Mutations at the interface between a nanobody and a CheY-like chemotaxis protein

A histidine in a loop of the target, a CheY-like chemotaxis protein from Alphaproteobacteria, was the landmark of the site studied here, meeting both the framework and CDR3 of a designed nanobody. All structures and outcomes described were computed, and none was measured experimentally.

Target sequence: MNALTQLAARSRVTVIDDDADGRDDLMDQLRDCDFEPSAVIGHFGQDIDRLLGEVTAQAPDFVICDHKLQPQNMASFHGLEVVRRLVEAKTAAMLLTMYQSTDRLELRAHRHVVPIIMGRDAFDPDYLGTYANVCFREIAEDPVDERRPHRTLIRVDWIDAATQNIDAVVTHWSPDHAVTLPRSCIQPSILPKLTPGSYLLGDVNIGAKSEDDLFFTNVNELVDPQSIHDLA

Starting nanobody: QVQLQESGGGLVQPGGSLRLSCAASGSTFSIDFMGWYRQDPGKGRELVALITVDEQKFYAGSVKGRFTISRDNAKNTVYLEMSSLKPEDTAVYYCNAEQASRGGPHADFWGQGTQVTVSS

Backbone model:
Amino acid sequence: MNALTQLAARSRVTVIDDDADGRDDLMDQLRDCDFEPSAVIGHFGQDIDRLLGEVTAQAPDFVICDHKLQPQNMASFHGLEVVRRLVEAKTAAMLLTMYQSTDRLELRAHRHVVPIIMGRDAFDPDYLGTYANVCFREIAEDPVDERRPHRTLIRVDWIDAATQNIDAVVTHWSPDHAVTLPRSCIQPSILPKLTPGSYLLGDVNIGAKSEDDLFFTNVNELVDPQSIHDLA
Amino acid sequence: QVQLQESGGGLVQPGGSLRLSCAASGSTFSIDFMGWYRQDPGKGRELVALITVDEQKFYAGSVKGRFTISRDNAKNTVYLEMSSLKPEDTAVYYCNAEQASRGGPHADFWGQGTQVTVSS
């Protein structure tokens, strides 16, 4: 297999969740699986650096962060930003989310920097080692196949006039399933040139199992097809 | 169900030419896209050229004007004629095929790759 470290029994797991009941339940589940959970508790406002400092002080082997930290006033920023910063600093971390419709485009725009996102209903602490391995592989710059980007063709099917987000098909992922690509994923210089039927090249993890796991980077080349004439 | 076999790779000097072939065998009905990707060690694959059954052709900007893709539907074979080769073209070249009725990651078929090395 890969040469990455695995989570061992008694690995330290930091939990970041503003909901005390959900947090305590998760920590009990982790203890039942022989991990050593610790929580980050408090009110951080906009001070993500102070939250990250408290995480670092716990010396965690893995971090589990809930996406919404506002309802119980833990933070004004989202767990996405916390996980992004932790992974950037080579700390293995995952994001838990409810996949609310208002979050999906934000998550897609940043999915490339968060190795693992999981719905709360799908999370199983017996598989934490498997989740952590995805992170370890990413930190080692040897991502799992489902996260390995390939530079491939993206077909533009529709452009939203108000937002400039596009509905696109990545044929090597699924030729009959359009996904919405936020305009922020597309290099600004090519946006004015796009029309329905345009083809782009971008880096896409075409091995993803679901559209929520797709990410798009370096979407920066408009491709002009060459074909025999099919004029009517 | 589909197996792809590449051939034609090798060592060539800058400015030289090579012709890659990829023959598809097995359950080859309804192959919609065939083409070529290339890969440097430790990196993801990148599109070089694709061709549809109706012979619509797509090229990466880095190879446009230098490479030509074609297919022989009777033989289920795709060809990549590479000219004006540069050291930057050095890579493992993978043949790819996708069946339209099955689309997506589970319907993709890949060859084992053929090495192209451009050096003096």

Numbering ran sequentially along each chain and followed no antibody scheme, so every residue numbered above 120 belonged to the target. In the starting model the histidine, His172, formed hydrogen bonds with the nanobody's Tyr37 and Asp108. Framework residues Arg45 and Leu47 paired their backbones with a target strand at Arg151, while CDR2 reached the target's C-terminal tail around Pro225. Each variant was built on and compared with the current lead, initially the starting design.

The first variant, G104W+P105K, altered CDR3, where Gly104 grazed target residues Trp173 to Pro175 and Pro105 rested against Trp173. It ranked far lower than the starting design. No reliable pose emerged. Glycine permits unusual backbone angles and proline restricts them, so replacing both may have reshaped the loop.

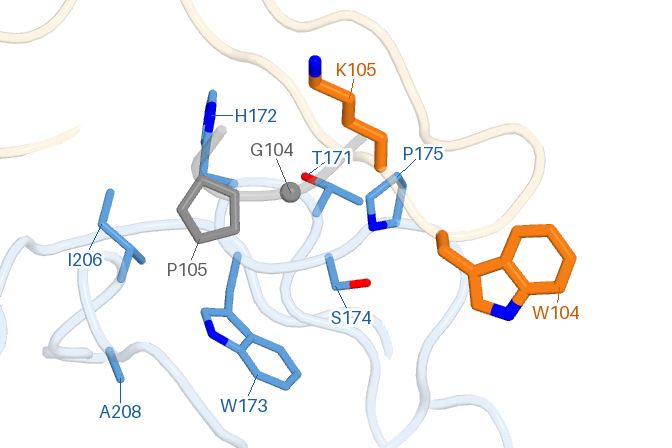
G104W+P105K is laid onto the earlier pose near target Trp173, Ser174 and Pro175, with old side chains gray, new ones orange and target residues blue. These views use one predicted model apiece and draw its polar contacts as dashes; the text counts only contacts that most of the models share.

Y59R+D108S replaced Tyr59 of CDR2, which brushed target Val223 and Gln226, and Asp108, the CDR3 partner of His172. The result was expected to be a much weaker binder and could not be placed with confidence. Serine may have been too short to reach the histidine, although the arginine could equally have been responsible.

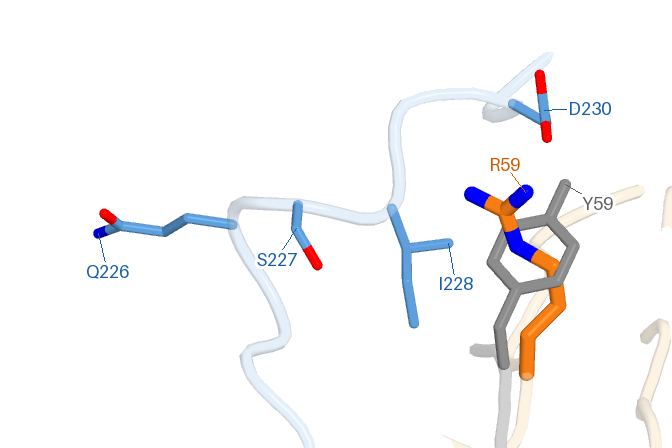
Y59R is shown beside target Gln226, Ser227, Ile228 and Asp230.

In Q56I+E98V, the CDR2 glutamine had lain against target Pro225, and the CDR3 glutamate had made slight contact with Thr171 and His172. This pair ranked far below the current lead. Its placement was uncertain, leaving no contacts to explain the loss.

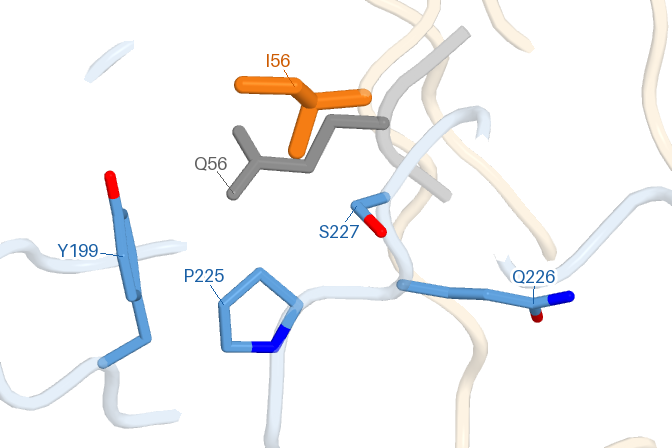
Q56I is shown with target Tyr199, Pro225, Gln226 and Ser227.

F33Y+F58Y added a hydroxyl to two rings: Phe33 of CDR1, against target Thr171, and Phe58 of CDR2, among Leu153, Tyr199 and Pro225. A much weaker binder was predicted, with no dependable pose. Burying a hydroxyl without a partner is costly, which may have mattered in the largely nonpolar surroundings of Phe58.

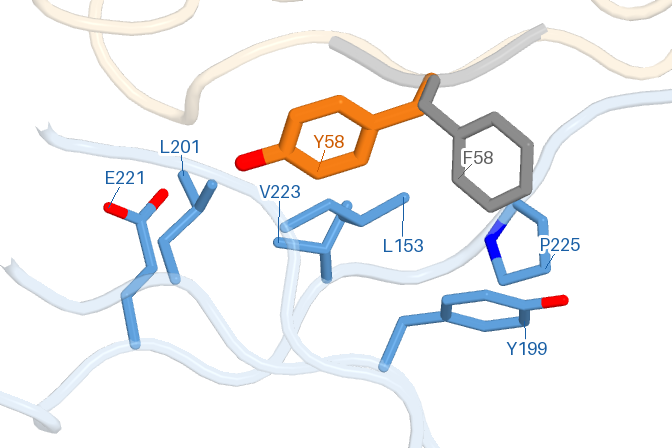
F58Y is laid onto the earlier pose among target Leu153, Tyr199 and Pro225.

L50Y+G103F put aromatic rings at Leu50 of CDR2 and Gly103 of CDR3, which only skimmed target Leu153 and Ser174, respectively. The variant ranked far lower. No convincing complex was obtained, perhaps because one or both positions lacked room for a ring.

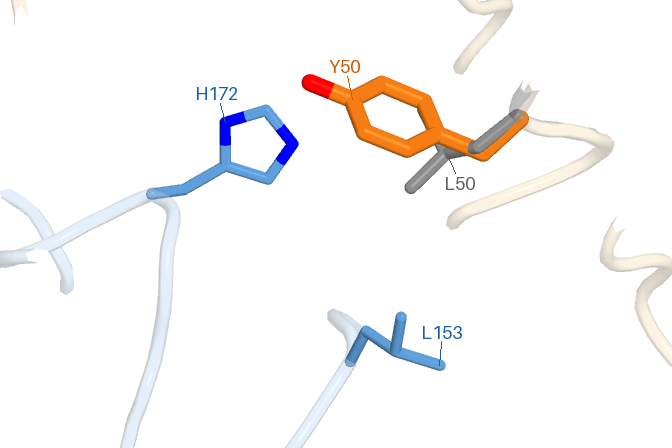
L50Y is laid onto the earlier pose beside target Leu153 and His172.

E98V+D108N removed two negative charges from CDR3, at the glutamate bordering target Thr171 and His172 and at the aspartate bonded to His172. It ranked higher and became the current lead. Val98 now packed against the histidine, as did the nanobody's Leu50, while Asn108 lay against it and hydrogen-bonded to its backbone. The histidine's surroundings seemed to suit neutral neighbours, and an amide can donate a hydrogen bond where a carboxylate cannot. Since E98V had also appeared in a much poorer variant, its partner mutation evidently mattered.

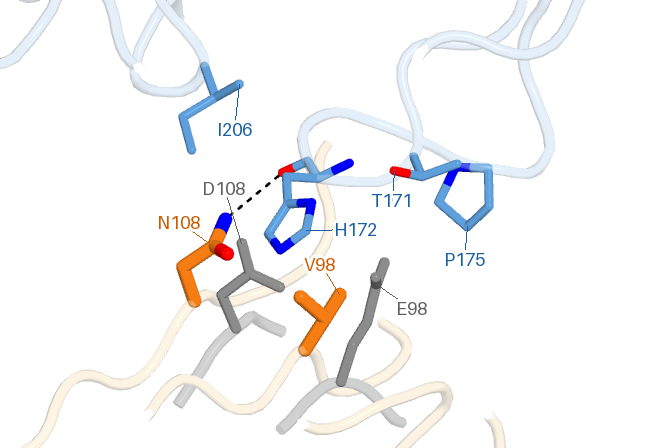
E98V+D108N is shown with target Thr171, His172, Pro175 and Ile206.

F58K+P105N introduced polar side chains where Phe58 met target Leu153, Tyr199 and Pro225, and where Pro105 met Trp173. Relative to the new lead, it was expected to be a far weaker binder. The pose was unresolved, plausibly because nonpolar packing was removed from separate parts of the interface at once.

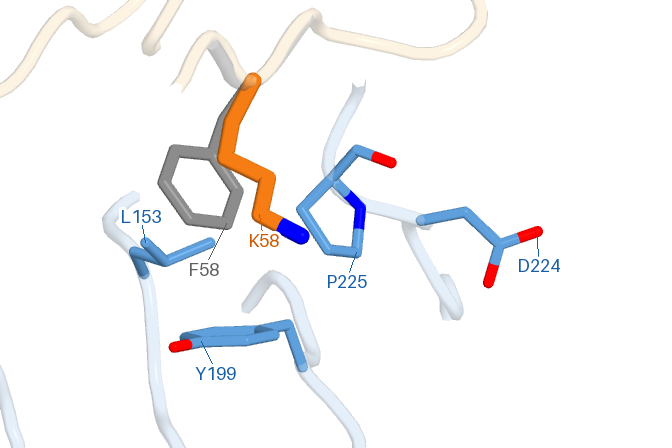
F58K is laid onto the earlier pose near target Leu153, Tyr199 and Pro225.

Q56Y+F58D changed two CDR2 residues that shared target Pro225, with Phe58 also covering Leu153 and Tyr199. The ranking fell sharply, and no trustworthy pose remained. A small, charged aspartate was probably a poor match for this hydrophobic patch, and a ring at position 56 did not rescue the variant.

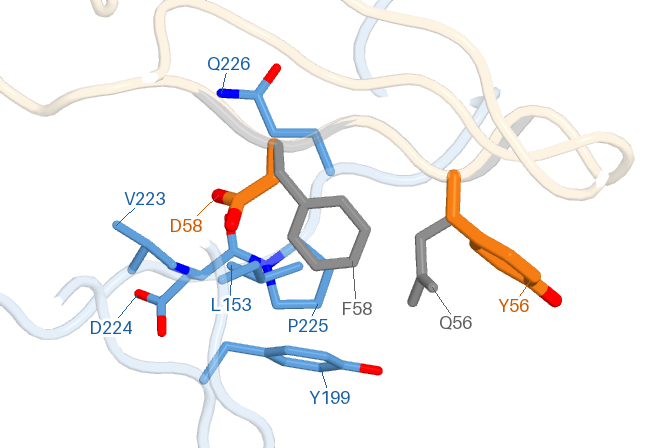
Q56Y+F58D is laid onto the earlier pose near target Leu153, Tyr199, Pro225 and Gln226.

K57I+N108H replaced Lys57 of CDR2, whose backbone paired with that of target Gln226, and Asn108, bonded to the backbone of His172. It ranked far lower and gave no reliable placement. A histidine ring may not have fitted where the amide did, but its effect could not be separated from that of the isoleucine.

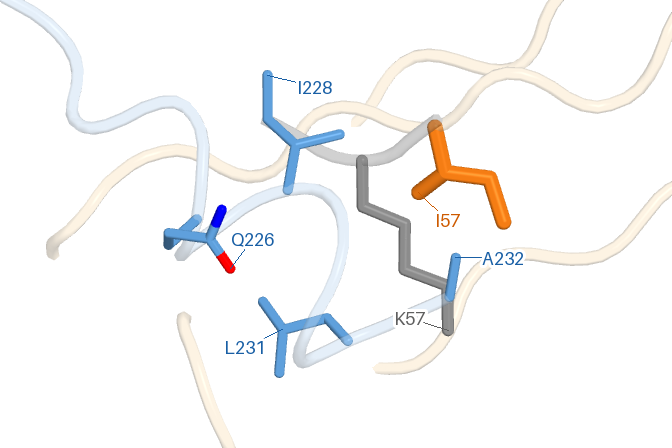
K57I is shown with target Gln226, Ile228, Leu231 and Ala232.

Q56R+A100G exchanged the glutamine lying on target Pro225 and a CDR3 alanine with no persistent target contact. Expected to be a stronger binder, this variant became the current lead. The pose shifted, and Arg56 lay against target Asp230. Leu47 gained packing with target Leu153 and His172, and Phe58 with Val223. In return, Lys57 lost its backbone bond to Gln226, Leu50 its packing with His172, and Glu55 its packing with Ile228. Attraction between arginine and the acidic tail may have favoured the new arrangement, though added flexibility from Gly100 could also have contributed.

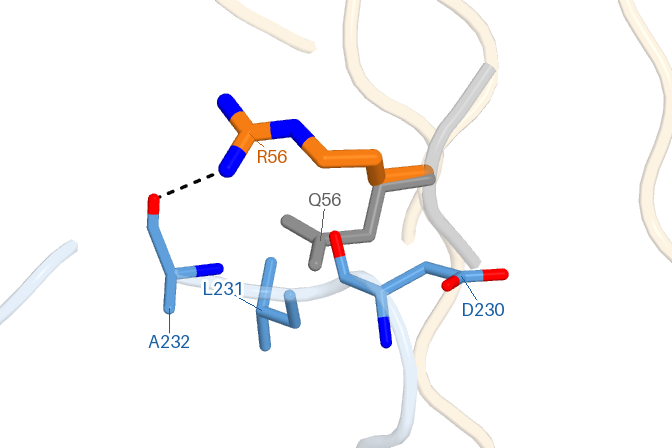
Q56R is shown near target Asp230, Leu231 and Ala232, with the old binder laid onto the new pose.

F58Y+H106F altered Phe58, by then among target Leu153, Leu201, Val223 and Ile228, and His106 of CDR3, which paired backbones with Trp173 and leaned on Pro175. The variant ranked far below the current lead. It adopted a different pose, in which Phe106 met target Arg155, Thr171, Pro175 and Tyr199, while Tyr58 retained only Val223. Both variants containing F58Y had thus fared badly, suggesting that the hydroxyl did not suit the patch.

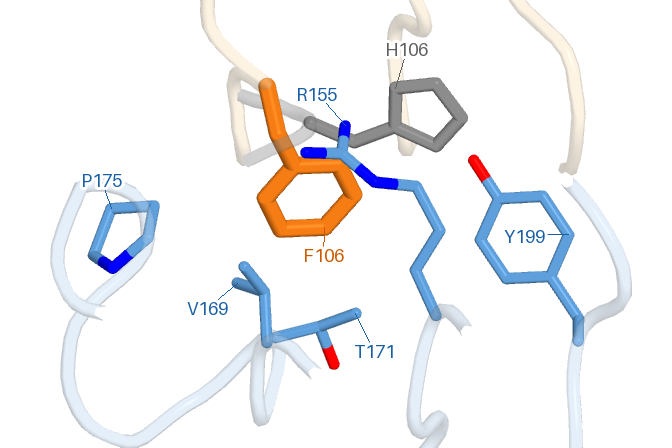
H106F is shown near target Arg155, Thr171, Pro175 and Tyr199, with the old binder laid onto the new pose.

E55G+Y59V shortened two CDR2 residues: Glu55, now without a lasting target contact, and Tyr59, which grazed target Ser227. The pair ranked higher and was carried forward. Val59 formed a backbone-to-backbone hydrogen bond with Ser227, and Lys57 gained the same kind of bond with target His229. CDR2 therefore appeared to pair with the tail much as neighbouring strands do. Valine's preference for extended backbones, glycine's flexibility or the removal of an acid near the acidic tail could each have helped.

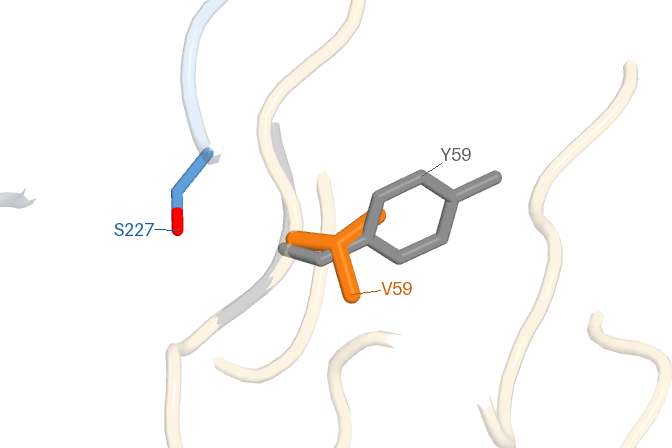
Y59V is shown beside target Ser227.

In L50K+K57L, Leu50 had lightly contacted target Leu153, His172 and Leu231, and Lys57 had held His229 through its backbone. This variant was expected to be a much weaker binder. Yet Leu57 kept the backbone bond and added packing with His229 and Leu231, and Arg56 gained a salt bridge to Asp230. Lys50 found no stable target partner, so the cost of placing a charge in a mostly nonpolar space probably outweighed those gains.

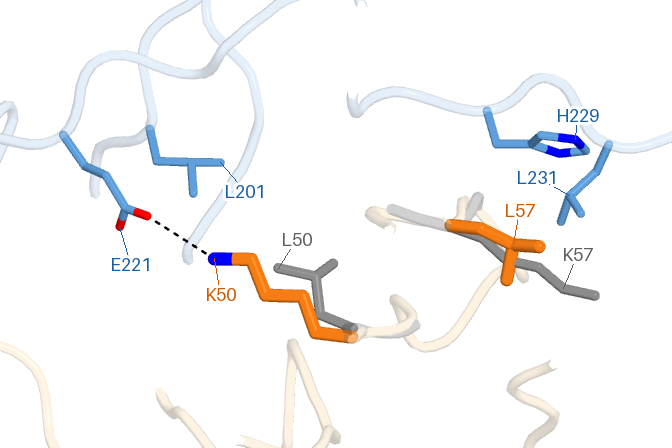
L50K+K57L is shown with target Leu201, Glu221, His229 and Leu231, with the old binder laid onto the new pose.

D32E+S101V changed residues in CDR1 and CDR3 that had no consistent contact with the target. The ranking was essentially unchanged, and the current lead was retained. Glu32 just reached target Pro175 and Val101 remained clear of the target, consistent with both positions being peripheral.

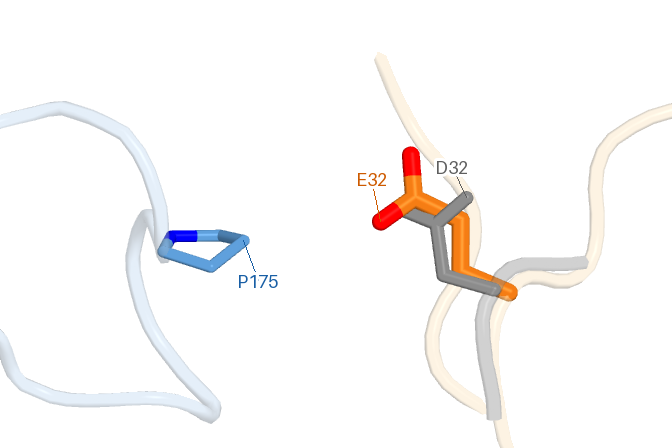
D32E is shown beside target Pro175.

T52D+H106A replaced Thr52 of CDR2, which brushed target Leu231, and His106, which rested on Trp173 and Pro175 and bonded to the backbone of Trp173. It ranked about level with the current lead and was not kept. Asp52 had no lasting contact, and Ala106 lost the packing but preserved the backbone bond. New packing of Phe33 against target Pro175 and of Leu50 against His172 may have compensated.

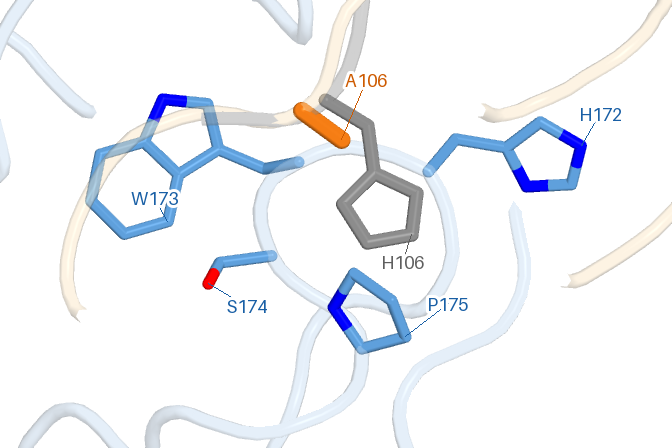
H106A is shown with target His172, Trp173, Ser174 and Pro175.

K57Y+H106L varied two residues whose backbones paired with the target, at His229 and Trp173, respectively. Predicted binding was about the same, so the current lead stood. Both backbone bonds survived. Tyr57 added packing and a hydrogen bond with His229, and Leu106 lay along target residues His172 to Pro175. These additions brought no net benefit, suggesting that the main chain mattered most at both positions.

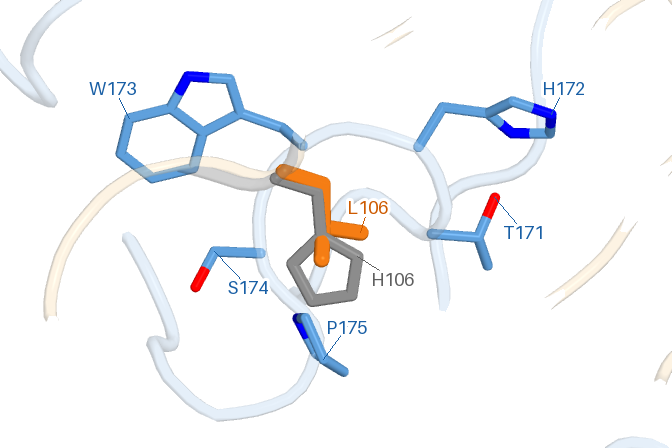
H106L is shown along target residues Thr171 to Pro175.

R56N+F58L reduced the size of Arg56, which bonded to the backbone of target Asp230 and lay against Asp230 and Leu231, and of Phe58, seated among Leu153, Val223, Ser227 and Ile228. The variant ranked far lower and had no credible pose. Asparagine lacked arginine's reach and charge, and leucine, although hydrophobic, may have filled the ring's place poorly.

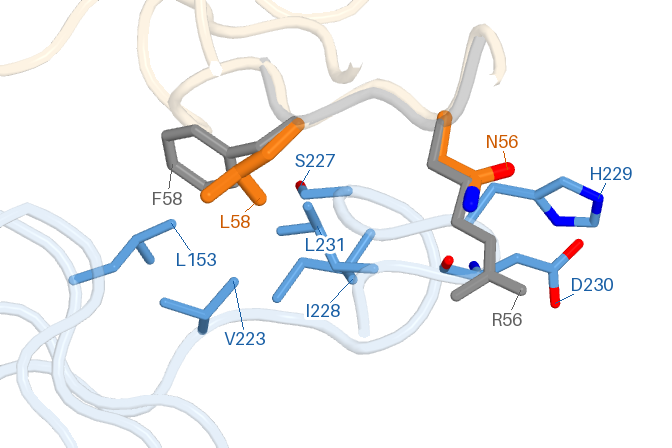
R56N+F58L is laid onto the earlier pose near target Leu153, Val223, Ile228 and Asp230.

The best design overall carried E55G+Q56R+Y59V+E98V+A100G+D108N. It ranked far higher than the starting nanobody, and its interface was predicted with confidence.

Final nanobody: QVQLQESGGGLVQPGGSLRLSCAASGSTFSIDFMGWYRQDPGKGRELVALITVDGRKFVAGSVKGRFTISRDNAKNTVYLEMSSLKPEDTAVYYCNAVQGSRGGPHANFWGQGTQVTVSS

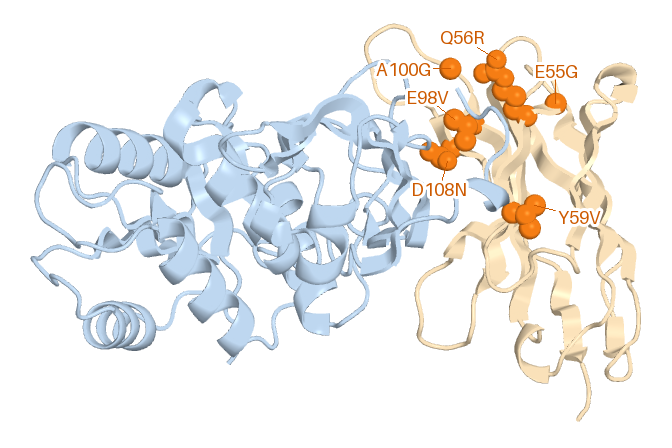
The whole final complex is shown with the target pale blue, the nanobody pale orange and the side chains that differ from the start as orange spheres.

Taken together, the predictions favoured a binder that engaged the target's strand, histidine loop and tail at once, although mutations always came in pairs and individual preferences remained inferences. The strand was held at Arg151 by the backbones of Arg45 and Leu47, which were never varied. Target His172 was best served by neutral nanobody residues: Phe33, Leu47 and Val98 for packing, and Tyr37, Asn96 and Asn108 for hydrogen bonds. Next to it, Pro105 and the backbone of position 106 held target Trp173.

Along the tail, the models favoured a long, positive arginine at nanobody position 56 beside target Asp230, and backbone pairing through positions 57 and 59, obtained with Gly55 and Val59. Phe58 linked the tail to target Leu153, and every variant replacing it, whether with tyrosine, lysine, aspartate or leucine, ranked far lower. The predictions also argued against lysine or tyrosine at position 50, serine or histidine at 108, large rings at Gly103 or Gly104, and the loss of Pro105. Variants with extra side-chain contacts at positions 57 and 106 offered no gain in expected binding.